Engineer: The target is a DUF4031 domain-containing protein from Pseudomonadota.

Target sequence: MAVYVDSEEILWRGKLWCHLAADTLDELHSFASRLGLRKSWFQSKGYPHYDVTVSVRERALRMGAIDADRETIVGRCKQLKMELRQQVLRQQVLALA

Starting binder sequence: NPHESRLPFRVEEDYEFELIIIDGRLSVRQLTRDRPLDVTLELDGDVITVTVEGRTKTVSADDPPSMVKDRIADAIDAIVRELQ

Backbone model:
Amino acid sequence: MAVYVDSEEILWRGKLWCHLAADTLDELHSFASRLGLRKSWFQSKGYPHYDVTVSVRERALRMGAIDADRETIVGRCKQLKMELRQQVLRQQVLALA
Amino acid sequence: NPHESRLPFRVEEDYEFELIIIDGRLSVRQLTRDRPLDVTLELDGDVITVTVEGRTKTVSADDPPSMVKDRIADAIDAIVRELQ
């Protein structure tokens, strides 16, 4: 079970942003909470992830996140997307029961 | 250009766009050509004005870039639905 952060930077409003992903949704959300991220910042419409600034990335690395390339991040985000779809389906089934 | 970012997004199943971020400026480029839309963005402070075919909505710029992209996509989607 691991958390990953890349170095792909988006310059937005004076800060550089990169991506945080993980092996599972529970691990991603738990780690993001420890970083002080708002859960509402979780991106679920495309590939699931959080945007993090470079300073937050540095703190994530000190907390044990793995420095990963884009291919690794995308692969983990694809796996998270499958997990998210399964959670949505389970919630819909439970609501109908 | 090290400070140019392109964030792709879709509106409904039929429209593909790129959000282009260059040095604090926003623009959008439509990738689908068979149904062109007149889309412009204006960033002023923490507010983004999204104009689609002369109709406007405003969204907040005060969040991480993927969140802002989704708000822009939602605003375009809402206007497109109104035009139908």
């Amino acid at each position: 079970m691991a958390v990953y952060v890349d170095s792909e930077e988006i310059l937005w409003r004076g800060k550089l942003w990169c991506h945080l992903a993980a092996d599972t949704l529970d691990e991603l959300h738990s780690f993001a909470s420890r970083l002080g991220l708002r859960k509402s910042w979780f991106q679920s419409k495309g590939y699931p992830h959080y945007d993090v600034t470079v300073s937050v990335r540095e703190r994530a690395l000190r907390m044990g996140a793995i420095d990963a390339d884009r291919e690794t991040i995308v692969g983990r985000c694809k796996q998270l997307k499958m997990e998210l779809r399964q959670q949505v389906l389970r919630q819909q089934v439970l609501a109908l029961a | 250009n090290p400070h140019e970012s392109r964030l792709p997004f879709r509106v409904e199943e039929d429209y593909e766009f790129e959000l282009i971020i260059i040095d604090g400026r926003l623009s959008v480029r439509q990738l689908t050509r068979d149904r062109p839309l007149d889309v412009t963005l204006e960033l002023d402070g923490d507010v983004i004005t999204v104009t689609v075919e002369g109709r406007t909505k405003t969204v907040s710029a005060d969040d991480p870039p993927s969140m802002v992209k989704d708000r822009i996509a939602d605003a375009i989607d809402a206007i497109v639905r109104e035009l139908q």

Analyst: All structures and binding effects here are computed estimates, which only experiments could confirm.

Engineer: What happens when the starting binder takes S5Y, M67Q and D70S?

Analyst: The mutant scores about level with the start, which remains the incumbent. Binder Tyr5 keeps serine's contact with target Ile10 and adds Glu8. In the binder's helix, Gln67 rests against target Trp41, while position 70 trades packing on target Lys45 for a hydrogen bond to Gln43. Binder His3 and Pro65 lose target Leu11 and Ile10, respectively, so gains and losses may cancel.

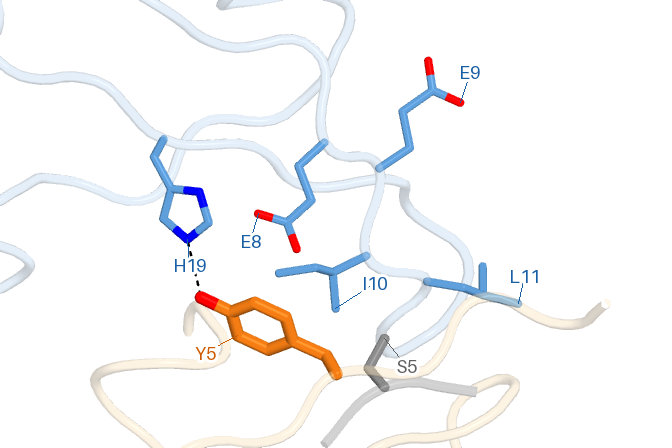
S5Y near target Glu8, Ile10 and Leu11, with the old side chain gray, the new one orange and target residues blue. Dashes in these pictures mark polar contacts in a single prediction; the discussion ignores those that don't recur across predictions.

Engineer: How about L26W, D46W and A61K together?

Analyst: Predicted affinity is far lower. In the incumbent, strand residue Leu26 and loop residue Ala61 lie against target Trp12, and binder Asp46 forms a salt bridge with target Arg13. The mutant cannot be placed reliably. Crowding, or a positive charge beside that arginine, could be responsible, but the edits are not separated.

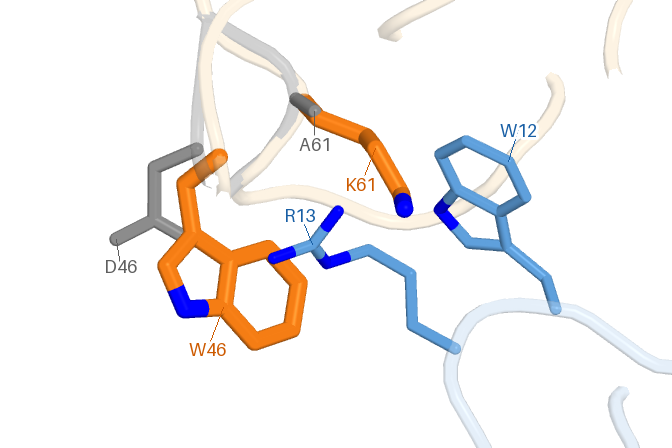
A61K and D46W, overlaid on the incumbent's pose near target Trp12 and Arg13.

Engineer: What does P65Y do alone?

Analyst: It is expected to reduce affinity. Pro65, at the start of the binder's helix, nestles among target Ile10, Trp12, Trp17 and Asp51. Tyrosine keeps those partners and adds a hydrogen bond to target His19, so the contacts don't explain the drop. Perhaps proline's rigid ring helps shape the helix start.

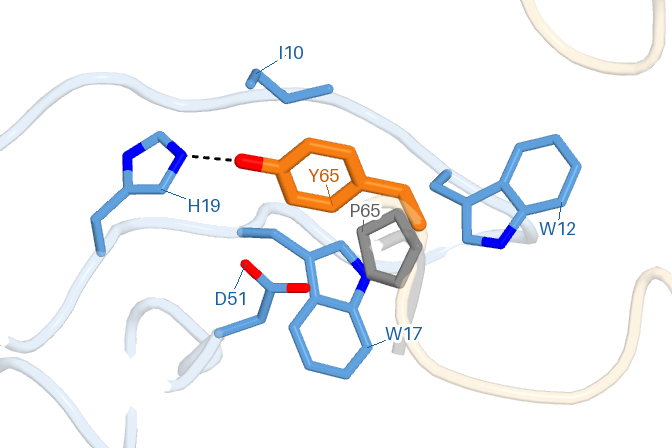
P65Y among target Ile10, Trp12, Trp17, His19 and Asp51.

Engineer: And D46K, A61L and D74S?

Analyst: That mutant scores far below the incumbent, with no dependable bound structure. It removes the acids that pair with target Arg13 and Lys45, and enlarges the binder's alanine beside target Trp12. Lysine facing arginine may be repulsive, though no single edit can be blamed.

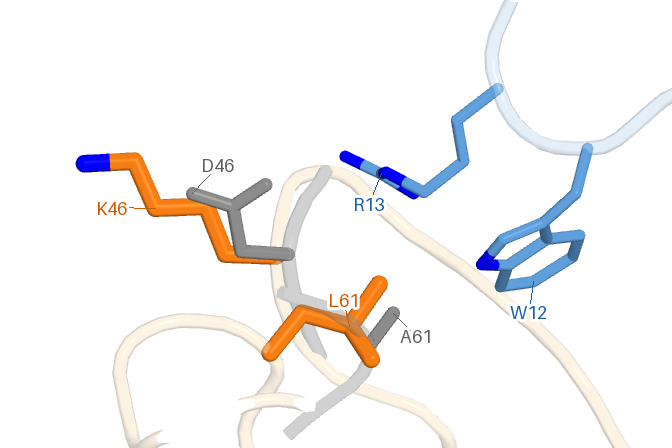
A61L and D46K, superimposed on the incumbent's pose beside target Trp12 and Arg13.

Engineer: What about I21D?

Analyst: The mutant is predicted to bind far more weakly. Ile21, on the binder's second strand, touches target Trp12; with aspartate, the binder's placement becomes uncertain. A charged group is costly to withdraw from water, so it probably suits this aromatic contact poorly.

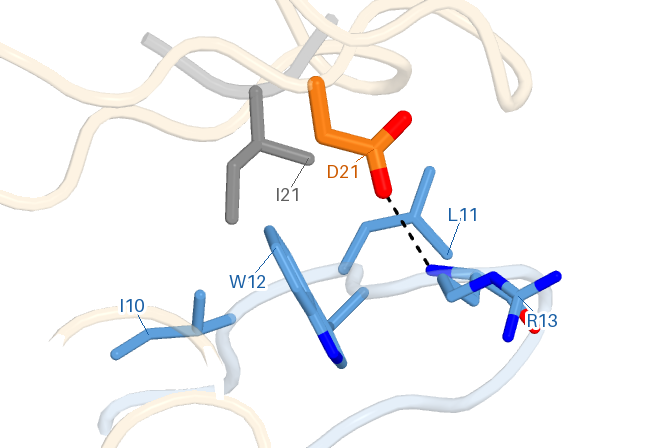
I21D near target Ile10, Leu11, Trp12 and Arg13.

Engineer: How do D46Q, A61I and S66Y fare?

Analyst: The combination is far inferior by the score and has no trustworthy docking arrangement. The incumbent's helix residue Ser66 hydrogen-bonds to target His49 and Asp51, where tyrosine may be too large. The other edits remove charge and add bulk near target Arg13, so the cause could be shared.

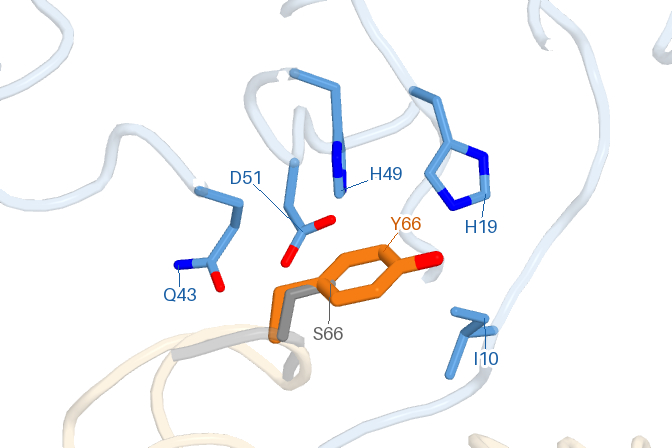
S66Y, laid onto the incumbent's pose near target Gln43, His49 and Asp51.

Engineer: What is the effect of P64Y?

Analyst: It is expected to reduce affinity sharply. Binder Pro64 sits in the loop just before the helix, against target Trp17, Trp41 and Asp51. The tyrosine mutant has no convincing fit, suggesting that these tryptophans accommodate a compact ring better than a large one.

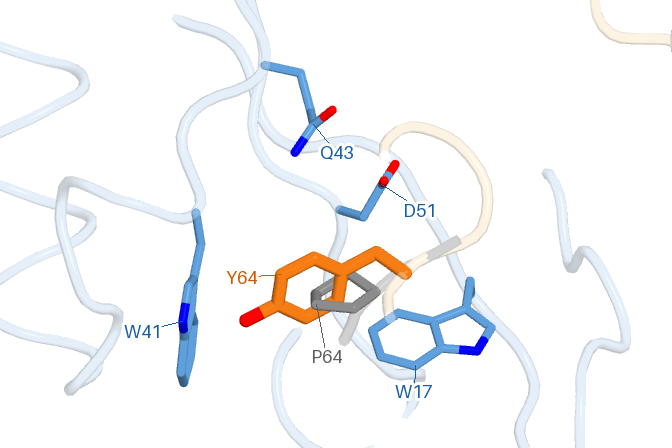
P64Y beside target Trp17, Trp41 and Asp51.

Engineer: And P64M with S66Y and M67I?

Analyst: Predicted affinity is much lower, and the bound arrangement is unresolved. Binder Met67 only skims the target, whereas Pro64 and Ser66 supply close packing and hydrogen bonds around target Asp51. Disturbing those two is the likelier cause, though this mutant cannot establish it.

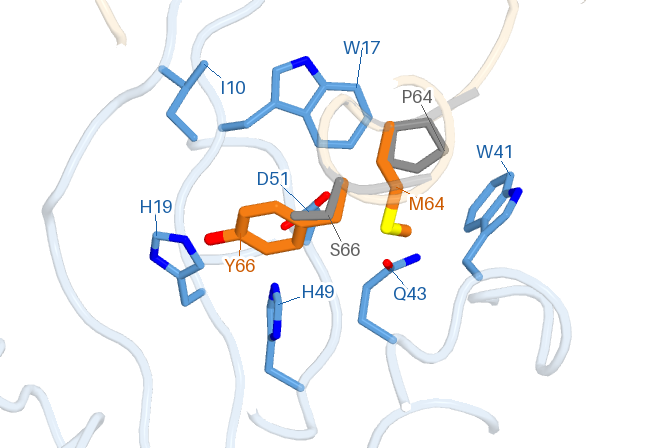
S66Y and P64M, overlaid on the incumbent's pose near target Trp17, Trp41, His49 and Asp51.

Engineer: What does D77E do?

Analyst: The mutant is predicted to bind far more tightly and becomes the incumbent. On the binder's helix, Asp77 has no lasting target contact, but Glu77 forms a salt bridge with target Lys45. The charge is the same, so the extra methylene probably supplies the reach.

Elsewhere, binder His3 and Gly24 gain hydrogen bonds to the target backbone at Glu8 and Leu11, respectively, and binder Ile48 meets target Trp12. Binder His3, Ala61 and Pro65 each give up some packing.

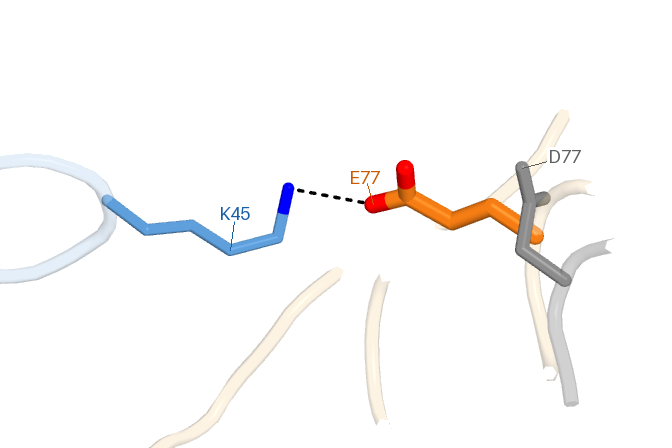
D77E beside target Lys45.

Engineer: With Glu77 carried forward, what about D46E?

Analyst: Predicted affinity is essentially unchanged, so Asp46 stays. Its salt bridge to target Arg13 dwindles to a glancing contact with glutamate. That suggests this loop's bridge is dispensable here, and lengthening an acid does not automatically improve a pairing.

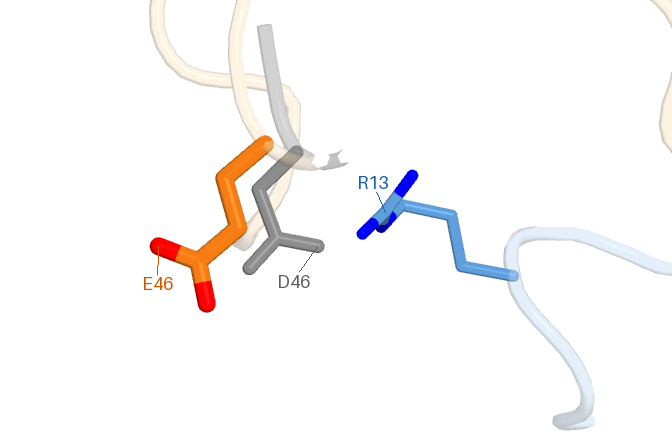
D46E beside target Arg13.

Engineer: How does E77L compare?

Analyst: It scores below the incumbent. Leucine cannot form the salt bridge to target Lys45 and finds no stable partner. The recent contacts of binder His3, Gly24 and Ile48 also disappear, while some starting contacts return. This supports a role for the acid at position 77.

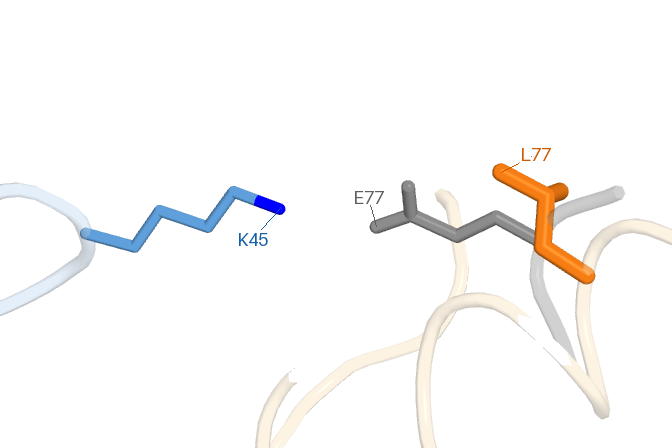
E77L near target Lys45.

Engineer: What about E4R, L43E and D70S?

Analyst: Together they are expected to enhance affinity, and all three enter the incumbent. On the binder's fourth strand, Leu43 only grazes target Arg13, whereas Glu43 makes a salt bridge with it. Binder position 4 stays marginal beside target Ile10. Binder Ser70 largely gives up aspartate's packing on target Lys45, which binder Leu7 now contacts. The new charge pair is a plausible contributor, but no edit is isolated.

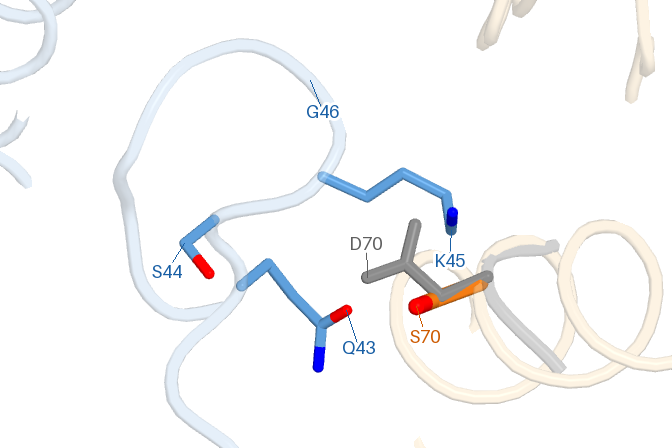
D70S near target Gln43, Ser44, Lys45 and Gly46.

Engineer: And D63L on that design?

Analyst: It scores about the same and is not kept. Both residues hydrogen-bond to target Trp12 through the binder's loop backbone, which may be why the side chain can change so much with little effect.

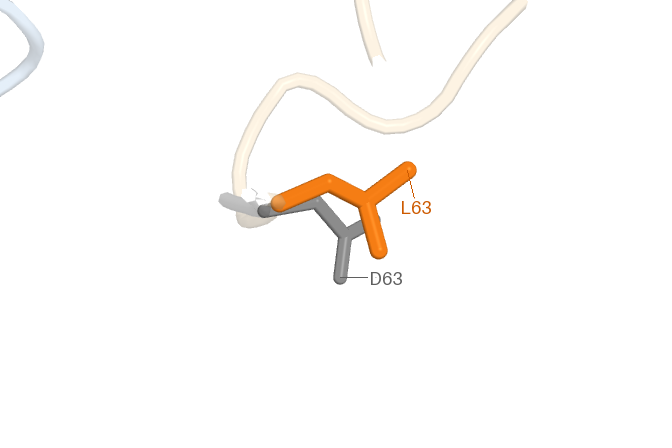
D63L, with no target residue close enough to be drawn.

Engineer: What comes of P64N?

Analyst: Predicted affinity is lower. Asparagine still meets target Trp17 and Asp51 but loses Trp41, and binder Ile48 and Ala61 lose contacts with target Trp12. Since tyrosine also fares poorly, proline's compact, nonpolar ring and constrained backbone may both matter.

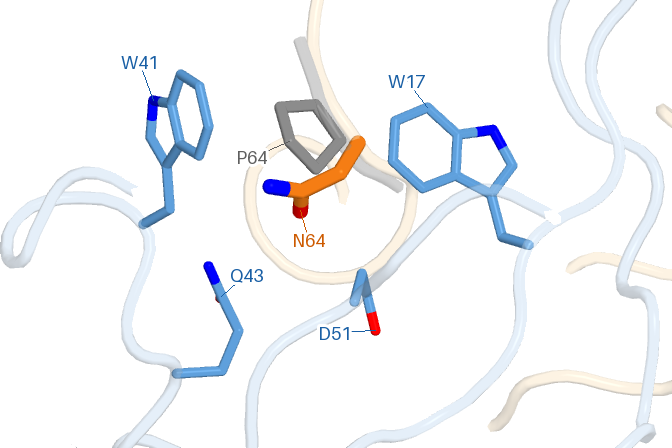
P64N beside target Trp17, Trp41 and Asp51.

Engineer: How about E77W?

Analyst: This mutant scores far below the incumbent. Tryptophan gives up the salt bridge to target Lys45 without settling against anything else on the target. Binder Leu7 also loses that lysine, and binder His3 and Gly24 lose their hydrogen bonds. Despite some packing regained elsewhere, bulk appears no substitute for charge.

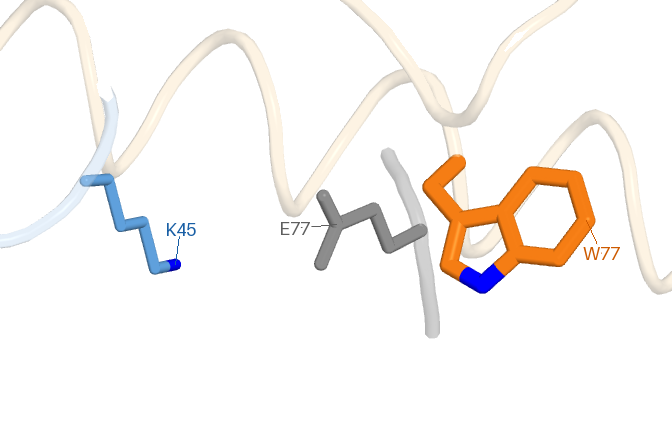
E77W near target Lys45.

Engineer: What does H3N change?

Analyst: The mutant is predicted to bind about as tightly, and His3 stays. Its hydrogen bond to the backbone of target Glu8 gives way to faint contact with target Glu9 and Ile10. That bond, near the binder's N-terminus, seems to contribute little.

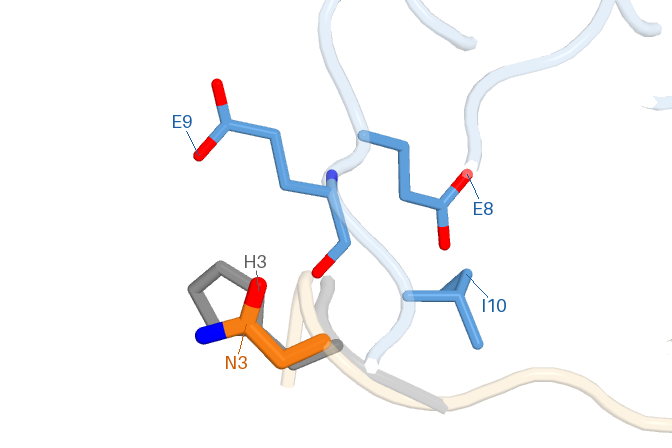
H3N near target Glu8, Glu9 and Ile10.

Engineer: And I21E, D23L and E43D?

Analyst: They are expected to reduce affinity greatly, and no reliable complex emerges. Binder loop residue Asp23 only brushes target Leu11, while shortening binder Glu43 could break its bridge to target Arg13. An acid replacing Ile21 beside target Trp12 echoes I21D, making it a suspect, though the effects are mixed together.

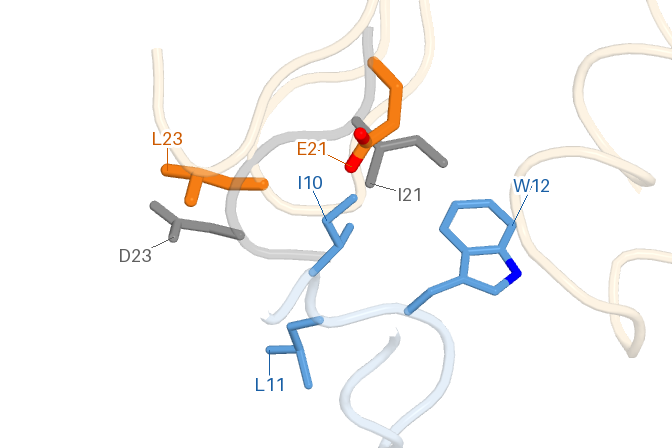
I21E and D23L near target Ile10, Leu11 and Trp12.

Engineer: What about R4G, I21H and D63L?

Analyst: The mutant is far inferior by the score. Binder His21 still touches target Trp12, adding packing on Ile10 and a hydrogen bond to Leu11's backbone. Binder Gly4 remains peripheral and Leu63 keeps its backbone bond. The binder's N-terminal stretch trades contacts at target Glu8 and Ile10 for His19 and Tyr47, and binder Gly24 loses its bond to target Leu11. D63L alone is neutral, so a more polar position 21 or a more flexible position 4 may be responsible.

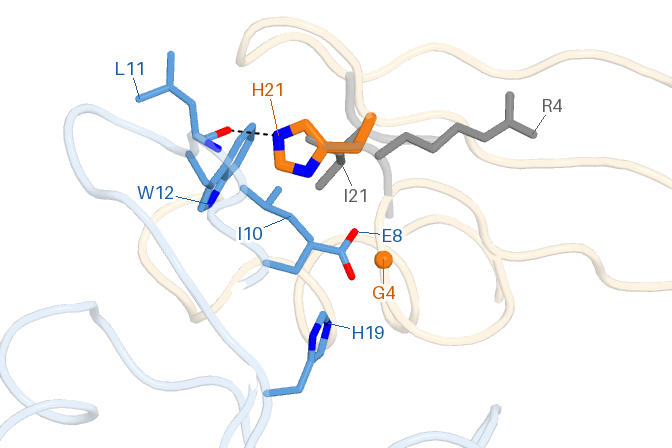
I21H and R4G near target Glu8, Ile10, Leu11, Trp12 and His19.

Engineer: Which design ranks highest overall?

Analyst: The one carrying E4R, L43E, D70S and D77E. Its predicted affinity is far higher than the start's, and its interface is modelled with confidence.

Final sequence: NPHRSRLPFRVEEDYEFELIIIDGRLSVRQLTRDRPLDVTLEEDGDVITVTVEGRTKTVSADDPPSMVKSRIADAIEAIVRELQ

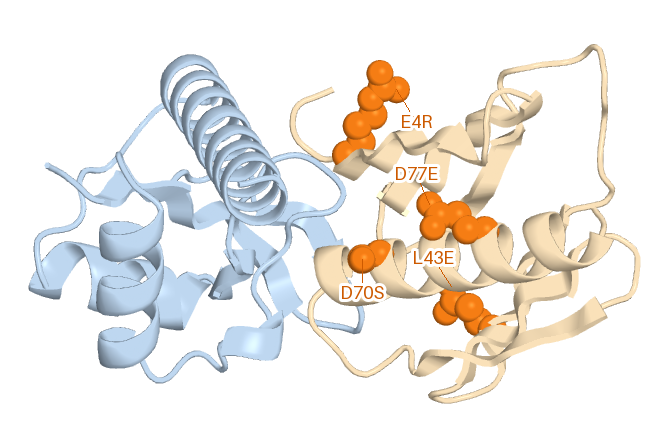
The final complex, with the target pale blue, the binder pale orange and side chains that differ from the start as orange spheres.

Engineer: What does this target want from a binder?

Analyst: The predictions favor a nonpolar surface around target Trp12, formed by binder Ile21, Leu26, Ile48 and Val68, with the clearest evidence for Ile21. They also favor prolines at binder positions 64 and 65 against the target's tryptophans. A small hydrogen-bonding Ser66 appears to suit target His49 and Asp51, though it changes only in combinations.

For the target's positive residues, the predictions favor acids that reach. Binder Glu77 joins Asp74 at target Lys45 and scores above aspartate, leucine and tryptophan. Binder Glu43 and Asp46 pair with target Arg13, with less certain individual value. Binder positions 3, 46 and 63 each tolerate the single edit tried.

The predictions argue against an acid at binder position 21, replacing either proline, or removing the charge at 77. More tentatively, they disfavor bulky side chains at 61 and 66. Extra contacts alone do not ensure higher predicted affinity.